# Side-chain substitutions in a minibinder against a PepSY-like protein

An arginine on a target helix offered a binder both a charged tip to pair with and a long aliphatic stem to lie against. It belonged to a beta-lactamase-inhibitor-like PepSY-like domain-containing protein from Prevotellaceae, here paired with a 66-residue minibinder. All structures were modelled, and their binding effects were computed rather than measured.

Target sequence: MRKAILGLCFMCATAVSARGIESIKFGTTYQEAVTNIKASLGEPTSSDTNVLTYKDVSFKGFTWNEITFRFKNGKLVEARCYMNQKNKRMATAKMSAIAKIMEKDYSMSMDYEDDGNLFYAGGTSPLGYGRLFTIFISPRNGVWTTQMRFGPFSI

Starting binder sequence: GVITISAEDAEKVFEALKKRIAEEPSDELSDILEAYQHAFNESGGGDLVVPEEDAPIMLEVLKENS

The two are predicted to dock like this:
Amino acid sequence: MRKAILGLCFMCATAVSARGIESIKFGTTYQEAVTNIKASLGEPTSSDTNVLTYKDVSFKGFTWNEITFRFKNGKLVEARCYMNQKNKRMATAKMSAIAKIMEKDYSMSMDYEDDGNLFYAGGTSPLGYGRLFTIFISPRNGVWTTQMRFGPFSI
Amino acid sequence: GVITISAEDAEKVFEALKKRIAEEPSDELSDILEAYQHAFNESGGGDLVVPEEDAPIMLEVLKENS
């Protein structure tokens, strides 16, 4: 029985299409959130008490080296997506490409962090104020990454 | 800040970068071409967002093909 609501093969670039990826619903019950995540992405690569970790998965039409879903008090409160990049220029360019795709569905703003790096923020958090996600670059384990982070939300 | 290069102008910039690299190989220009061509393709052929550090060369190349 398939629980996915929508096939995703109609994206602007077919390489970024991800079948079975749905909008993340933050603040849902643990069982509902985990059921939906597993239905979309399969079994996690690893799991701890409150974190599901996926390696090399498609989500929101992009392929990510790692995605973590974090739960607090039985509710989904955060998703962090990591994509490794060759260098800072590639990480920055990829960030803007992701933002261009996301702006089709979300209001977006762009600004500079204090360190001079560009970043984007989009959507509206489930709390009704603040943003749903940020897209930014950051080194991680000695490698430049493009990241998209939802939350953490104080639900 | 950042500059935005329209999708139409982006293709002109890529062709100009390729010509410059063919005439005189450059690691810097090759890195620029790779990053922005990849971003263009991944966005479905949208406008380019070019940070301040790359803006001078991208504008120069665009003027060259105007």
């Amino acid at each position: 029985m398939r629980k996915a609501i929508l096939g995703l093969c109609f994206m602007c670039a077919t390489a970024v299409s991800a079948r079975g990826i749905e909008s993340i619903k933050f603040g849902t019950t643990y069982q509902e959130a985990v059921t939906n995540i597993k239905a979309s992405l399969g079994e996690p690569t690893s799991s701890d008490t409150n974190v599901l970790t996926y390696k090399d998965v498609s989500f929101k039409g992009f392929t990510w080296n790692e995605i973590t879903f974090r739960f607090k008090n039985g509710k989904l409160v955060e998703a962090r997506c990591y994509m490794n990049q060759k260098n800072k220029r590639m990480a920055t360019a990829k960030m803007s490409a992701i933002a261009k795709i996301m702006e089709k569905d979300y209001s977006m703003s762009m600004d500079y962090e204090d360190d001079g790096n560009l970043f984007y923020a989009g959507g509206t958090s489930p709390l009704g104020y603040g943003r749903l996600f940020t897209i930014f670059i950051s080194p991680r384990n000695g490698v430049w990454t493009t990241q998209m982070r939802f939350g953490p939300f104080s639900i | 800040g950042v500059i935005t290069i329209s999708a139409e102008d982006a293709e002109k910039v890529f062709e100009a970068l390729k010509k410059r690299i063919a005439e005189e190989p450059s690691d810097e220009l090759s890195d620029i071409l790779e990053a922005y061509q990849h971003a263009f393709n991944e966005s479905g052929g949208g406008d380019l967002v070019v940070p301040e550090e790359d803006a001078p060369i991208m504008l120069e190349v665009l003027k060259e093909n105007s």

Initially, the binder's second helix lay along the target from K86 to K100, a stretch that included the arginine, R89. The binder's first strand met target M110, Y112 and L118. Each substitution was made in the best sequence so far, called the working design, and compared with it.

## I32→Q

Following I32→Q, the binder was predicted to hold the target far less tightly. I32, in the binder's second helix, had rested against target R89, whereas the glutamine design could not be placed reliably. A polar amide was probably a poor partner for the arginine's stem. Isoleucine stayed.

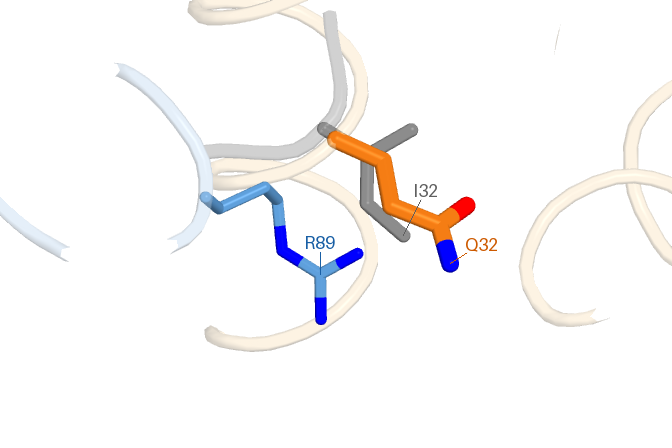
I32→Q beside target R89, with the old side chain gray, the new one orange and the target residue blue. In every panel, a dashed line is a polar contact in that particular model; some don't hold up in repeat predictions, and the text doesn't count them.

## S43→I

The computed verdict on S43→I was that it greatly stabilized binding. Serine, farther along the second helix, had touched target A97 and K100; isoleucine met A97 and I101, plausibly covering these nonpolar side chains better than a small hydroxyl-bearing residue could. Binder Y36, E42 and P51 also gained contacts with target A93, F62 and T92, respectively. This became the working design.

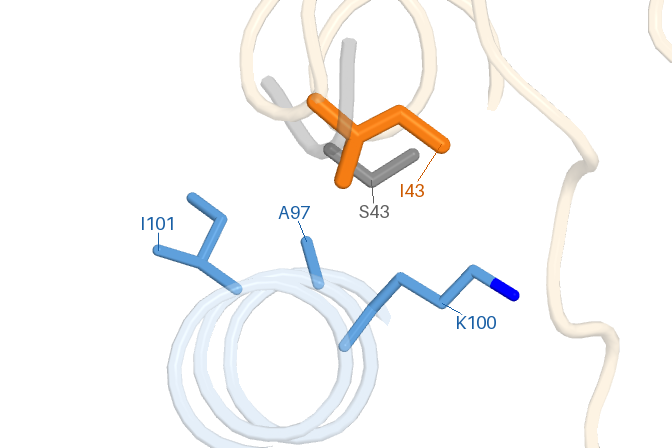
S43→I with target A97, K100 and I101.

## V2→Y

Relative to the working design, V2→Y made a poorer predicted binder. Either side chain reached target M110 from the first strand, so the ring added no new partner. Binder D31 gained a salt bridge to target K86 and binder Y36 met target R89, but binder H38 and V49 parted from target M90 and S96. Accommodating the ring may have shifted the interface, and valine was kept.

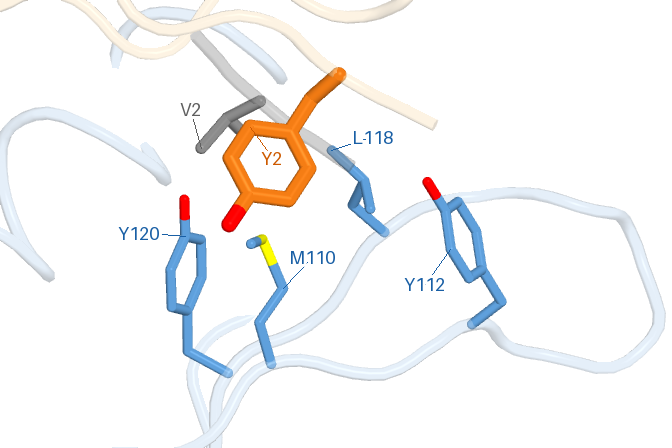
V2→Y with target M110, Y112, L118 and Y120.

## D54→K

D54→K in the binder sharply weakened modelled binding. The loop aspartate had leaned against target R89 and formed a salt bridge with it. With lysine, no dependable arrangement of the complex emerged, presumably because attraction had become repulsion between positive charges. Aspartate was retained.

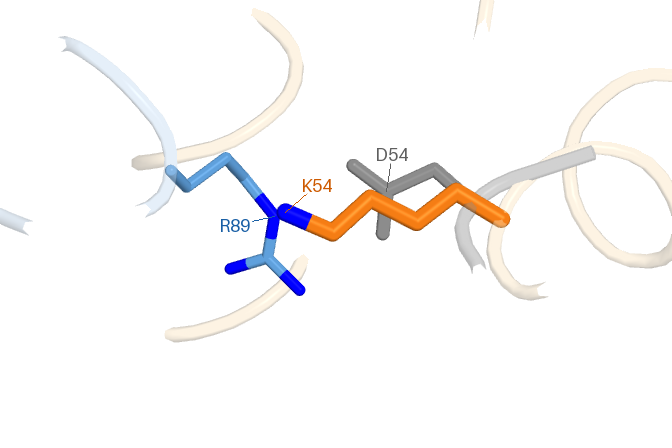
D54→K near target R89, with the variant laid onto the earlier design's pose.

## Y36→F

What Y36→F produced was much weaker predicted binding. Both rings, carried on the second helix, lay against target A93, so the contacts did not explain the loss. Tyrosine's hydroxyl may have suited a partly exposed position better than a bare ring edge. The substitution was dropped.

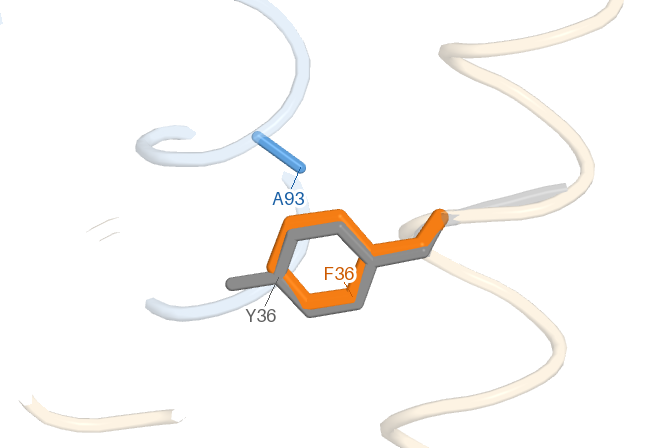
Y36→F beside target A93.

## G1→V

The computed effect of G1→V on binding was negative. The binder's first residue kept its backbone hydrogen bond to target Y112, an interaction that needs no side chain. Binder V2 gained contact with target L118, while binder E42 lost target F62. This exchange offered no clear cause for the decline, and glycine stayed.

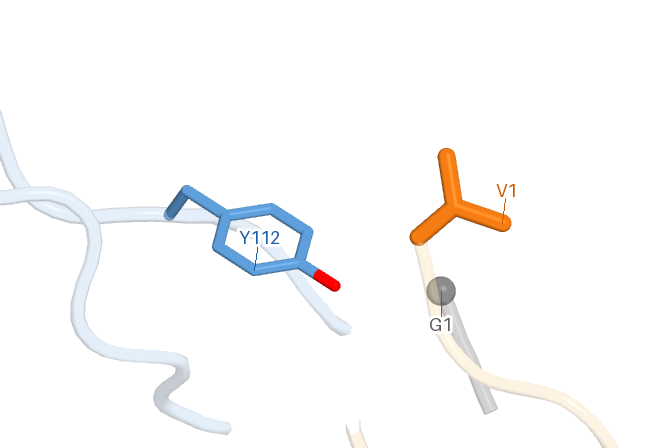
G1→V beside target Y112.

## A35→V

Following A35→V, the binder was expected to bind far less tightly. Alanine in the second helix had nestled against target R89 and M90, and valine reached A93 as well. Although binder D31 gained a salt bridge to target K86, binder H38, A39 and E42 lost target M90, A93 and F62, respectively. The branched side chain probably wedged the helices apart, and alanine was kept.

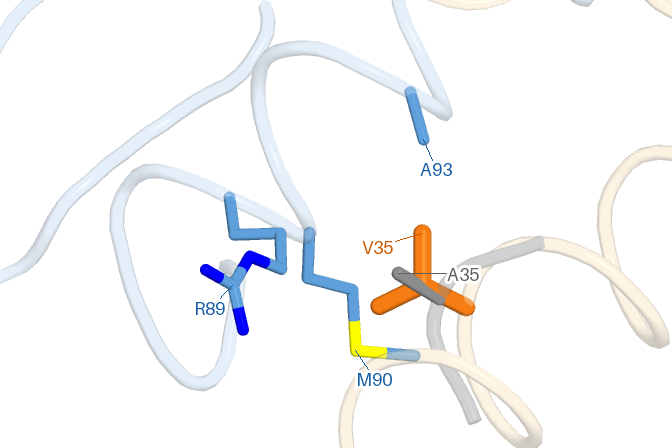
A35→V with target R89, M90 and A93.

## V2→L

V2→L was judged strongly destabilizing for the modelled complex. Leucine kept target M110 and extended to L118, but binder G1 lost its backbone hydrogen bond to target Y112. As with tyrosine, a larger residue seemed to fit here only at the expense of other contacts. The working design was unchanged.

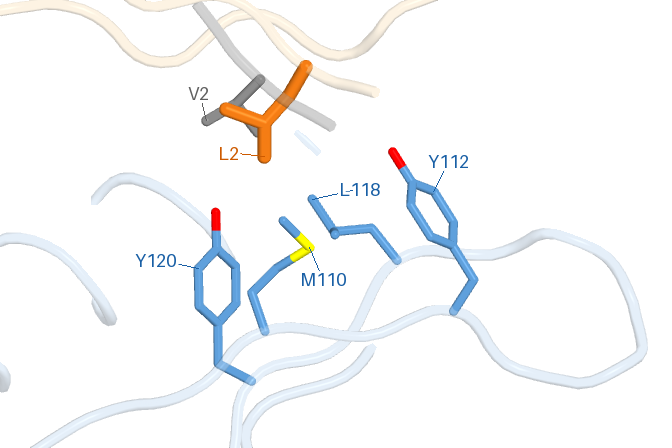
V2→L with target M110, Y112, L118 and Y120.

## E42→I

Relative to the working design, E42→I made a roughly equivalent predicted binder. Glutamate in the second helix had touched target F62, K94 and A97, forming a salt bridge with the lysine. Isoleucine kept only the packing against F62 and K94. A new hydrogen bond from binder H38 to target K94 and a salt bridge from binder D31 to target K86 may have compensated. Glutamate stayed.

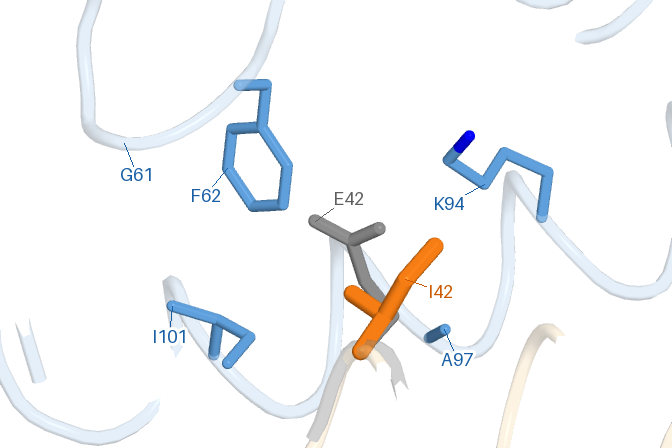
E42→I with target G61, F62, K94, A97 and I101.

## D31→N

D31→N in the binder left predicted binding about as it was. This second-helix aspartate had only grazed target K86, N87 and R89, and asparagine brushed the latter two. Its charge apparently mattered little at the rim of the interface. The substitution was not carried forward.

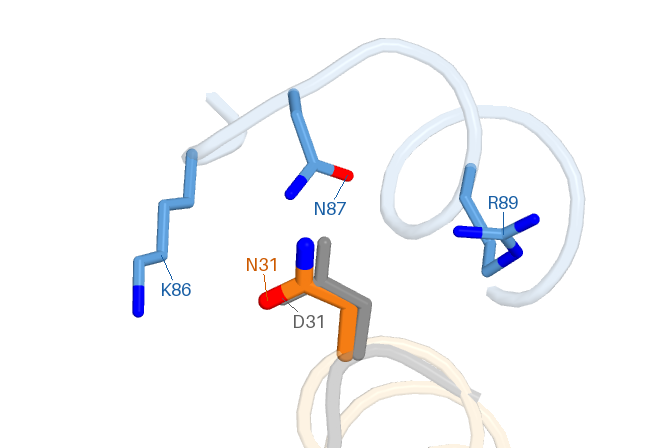
D31→N with target K86, N87 and R89.

## I32→D

I32→D produced weaker computed binding. Aspartate replaced the packing against target R89 with a salt bridge. Binder D31 took over from E34 in pairing with target K86, and binder V2 gained target L118, but binder A35 and H38 lost target R89 and M90. Together with the glutamine design, this suggested that the position favored nonpolar contact, for which charge pairing was only a partial replacement. Isoleucine remained.

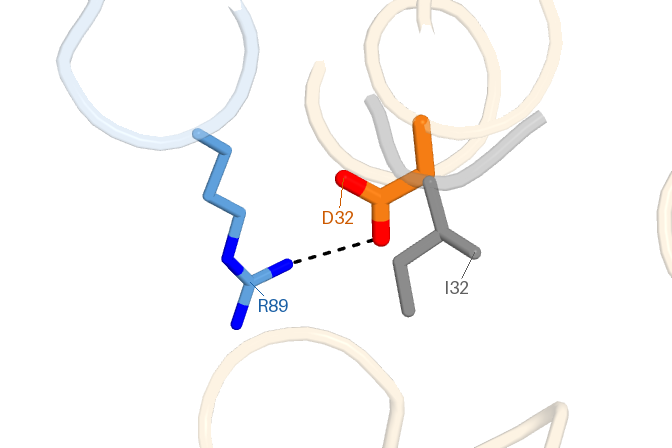
I32→D beside target R89.

## V49→N

The predicted effect of V49→N was unfavorable. Valine, in the binder's second strand, had sat against target S96 and K100; asparagine merely skimmed these and Y120. Binder E42 also lost target F62. The neutral amide apparently gave up packing without supplying a useful polar interaction, and it was not adopted.

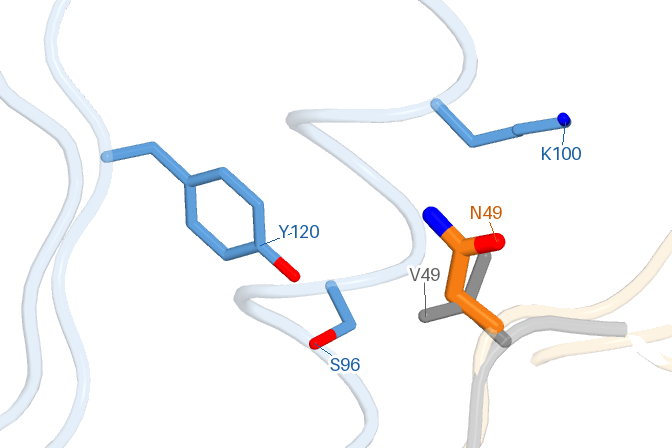
V49→N with target S96, K100 and Y120.

## E42→W

Following E42→W, modelled binding was far looser. The glutamate's contacts with target F62, K94 and A97 disappeared, and the binder took a different pose, with tryptophan against target M108, S109 and M110. The indole may have been too bulky for the original site. The working design stood.

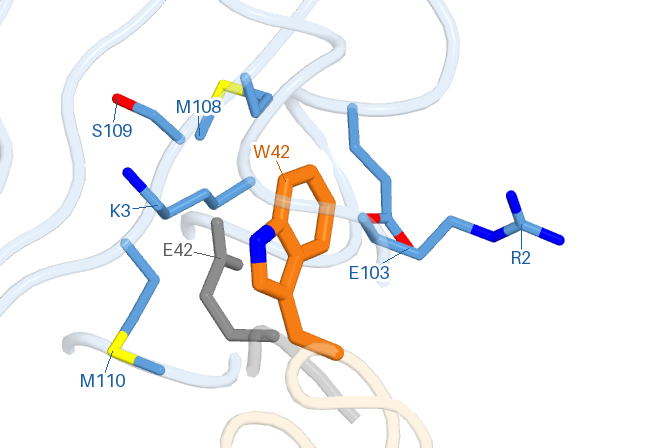
E42→W with target R2, K3, E103, M108, S109 and M110, with the old binder laid onto the new pose.

## Y36→W

The verdict on Y36→W was a predicted stabilization of binding. Tryptophan kept tyrosine's contact with target A93 and extended to S96. Binder V49 traded its packing on that serine for a backbone hydrogen bond, binder V2 gained target L118, and binder H38 lost target M90. The indole plausibly helped by covering more of the helix while retaining a polar group, which phenylalanine lacked. This became the working design, with I43 retained.

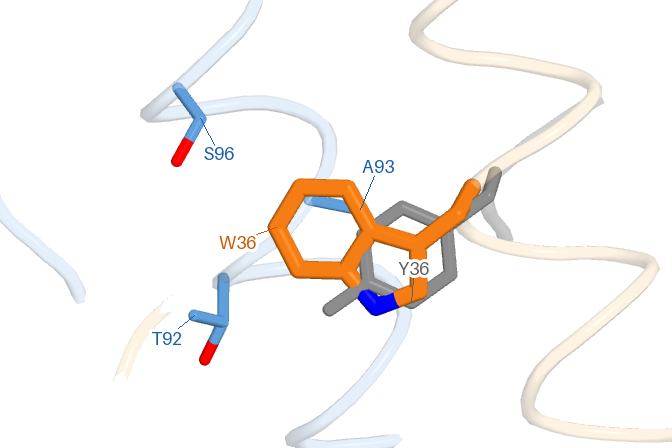
Y36→W with target T92, A93 and S96.

## V2→W

Relative to the new working design, V2→W made a far poorer predicted binder. Valine had fitted against target M110 and L118, but the tryptophan design found no convincing binding position. Like tyrosine and leucine, it pointed to limited room beside the first strand. Valine was kept.

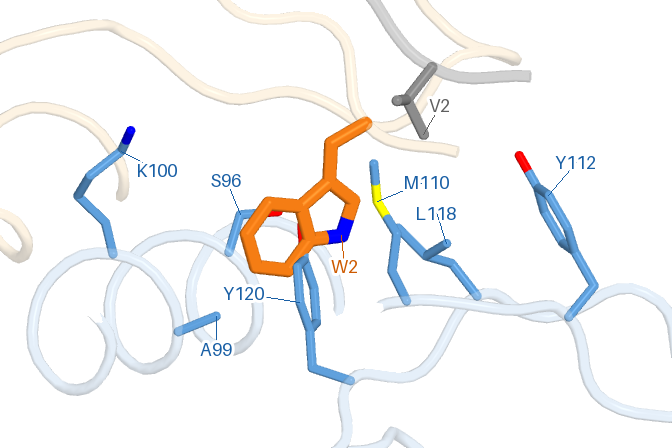
V2→W with target S96, A99, K100, M110, Y112, L118 and Y120, with the variant laid onto the earlier design's pose.

## V49→D

V49→D in the binder strengthened predicted binding. Aspartate preserved the backbone hydrogen bond to target S96 and added a salt bridge to K100, despite the like charge of target E103 nearby. Binder H38 regained target M90, while binder V2 lost target L118. Charge probably distinguished aspartate from the similarly sized asparagine, although that had been tested before W36 was present. This became the working design.

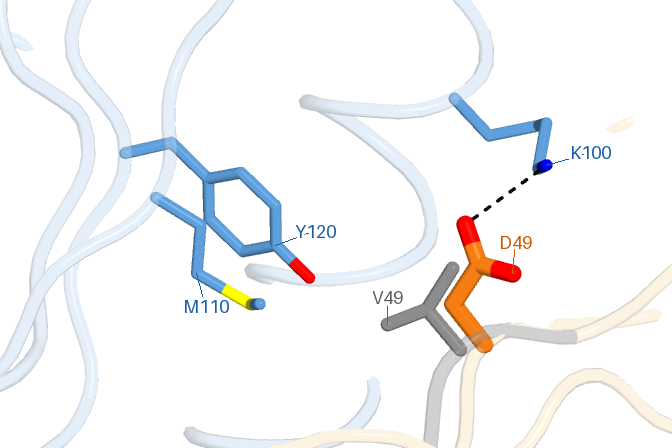
V49→D with target K100, M110 and Y120.

## E42→L

What E42→L produced was much weaker computed binding. Glutamate had paired with target K94 and touched A97. Leucine lay against both and F62, and binder V2 regained target L118, but the salt bridge was gone. That loss alone was an incomplete explanation, since isoleucine had been tolerated in an earlier working design. Leucine, however, brought none of the polar contacts that may have compensated there. Glutamate was retained.

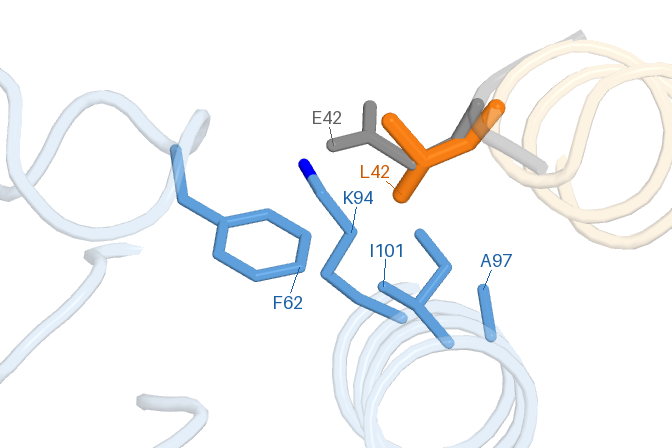
E42→L with target F62, K94, A97 and I101.

## S43→I, Y36→W and V49→D together

The best design overall carried these three substitutions. It was predicted to bind far better than the start, and its interface was modelled with confidence.

Final binder sequence: GVITISAEDAEKVFEALKKRIAEEPSDELSDILEAWQHAFNEIGGGDLDVPEEDAPIMLEVLKENS

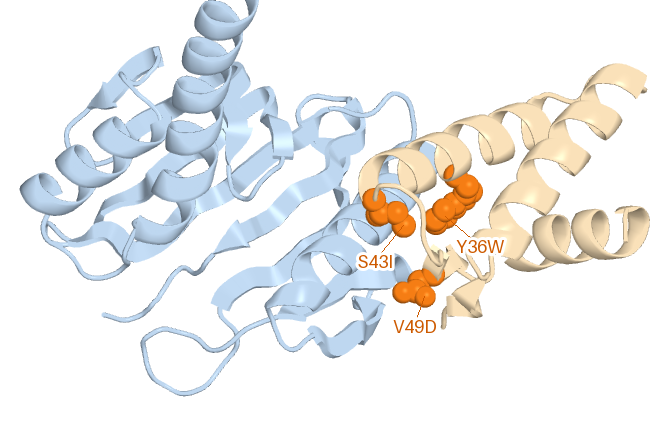
The whole final complex, with the target pale blue, the binder pale orange and the side chains that differ from the start as orange spheres.

The predictions favored a binder helix with a closely fitted nonpolar face: I32 against target R89, a small A35 against target R89 and M90, a broad W36 over target A93 and S96, and I43 against target A97, K100 and I101. Around this face lay acidic side chains, with binder E28 and D54 paired to target R89, and binder E34, E42 and D49 to target K86, K94 and K100, respectively. At the binder's amino terminus, compact G1 and V2 were preferred beside target Y112 and M110.

The predictions argued against extra bulk at binder positions 1, 2 and 35, polar replacements at 32, phenylalanine at 36, leucine or tryptophan at 42, a neutral amide at 49 and positive charge at 54. Overall, they favored nonpolar side chains sized to the available room, bordered by negative charges within reach of the target's arginine and lysines.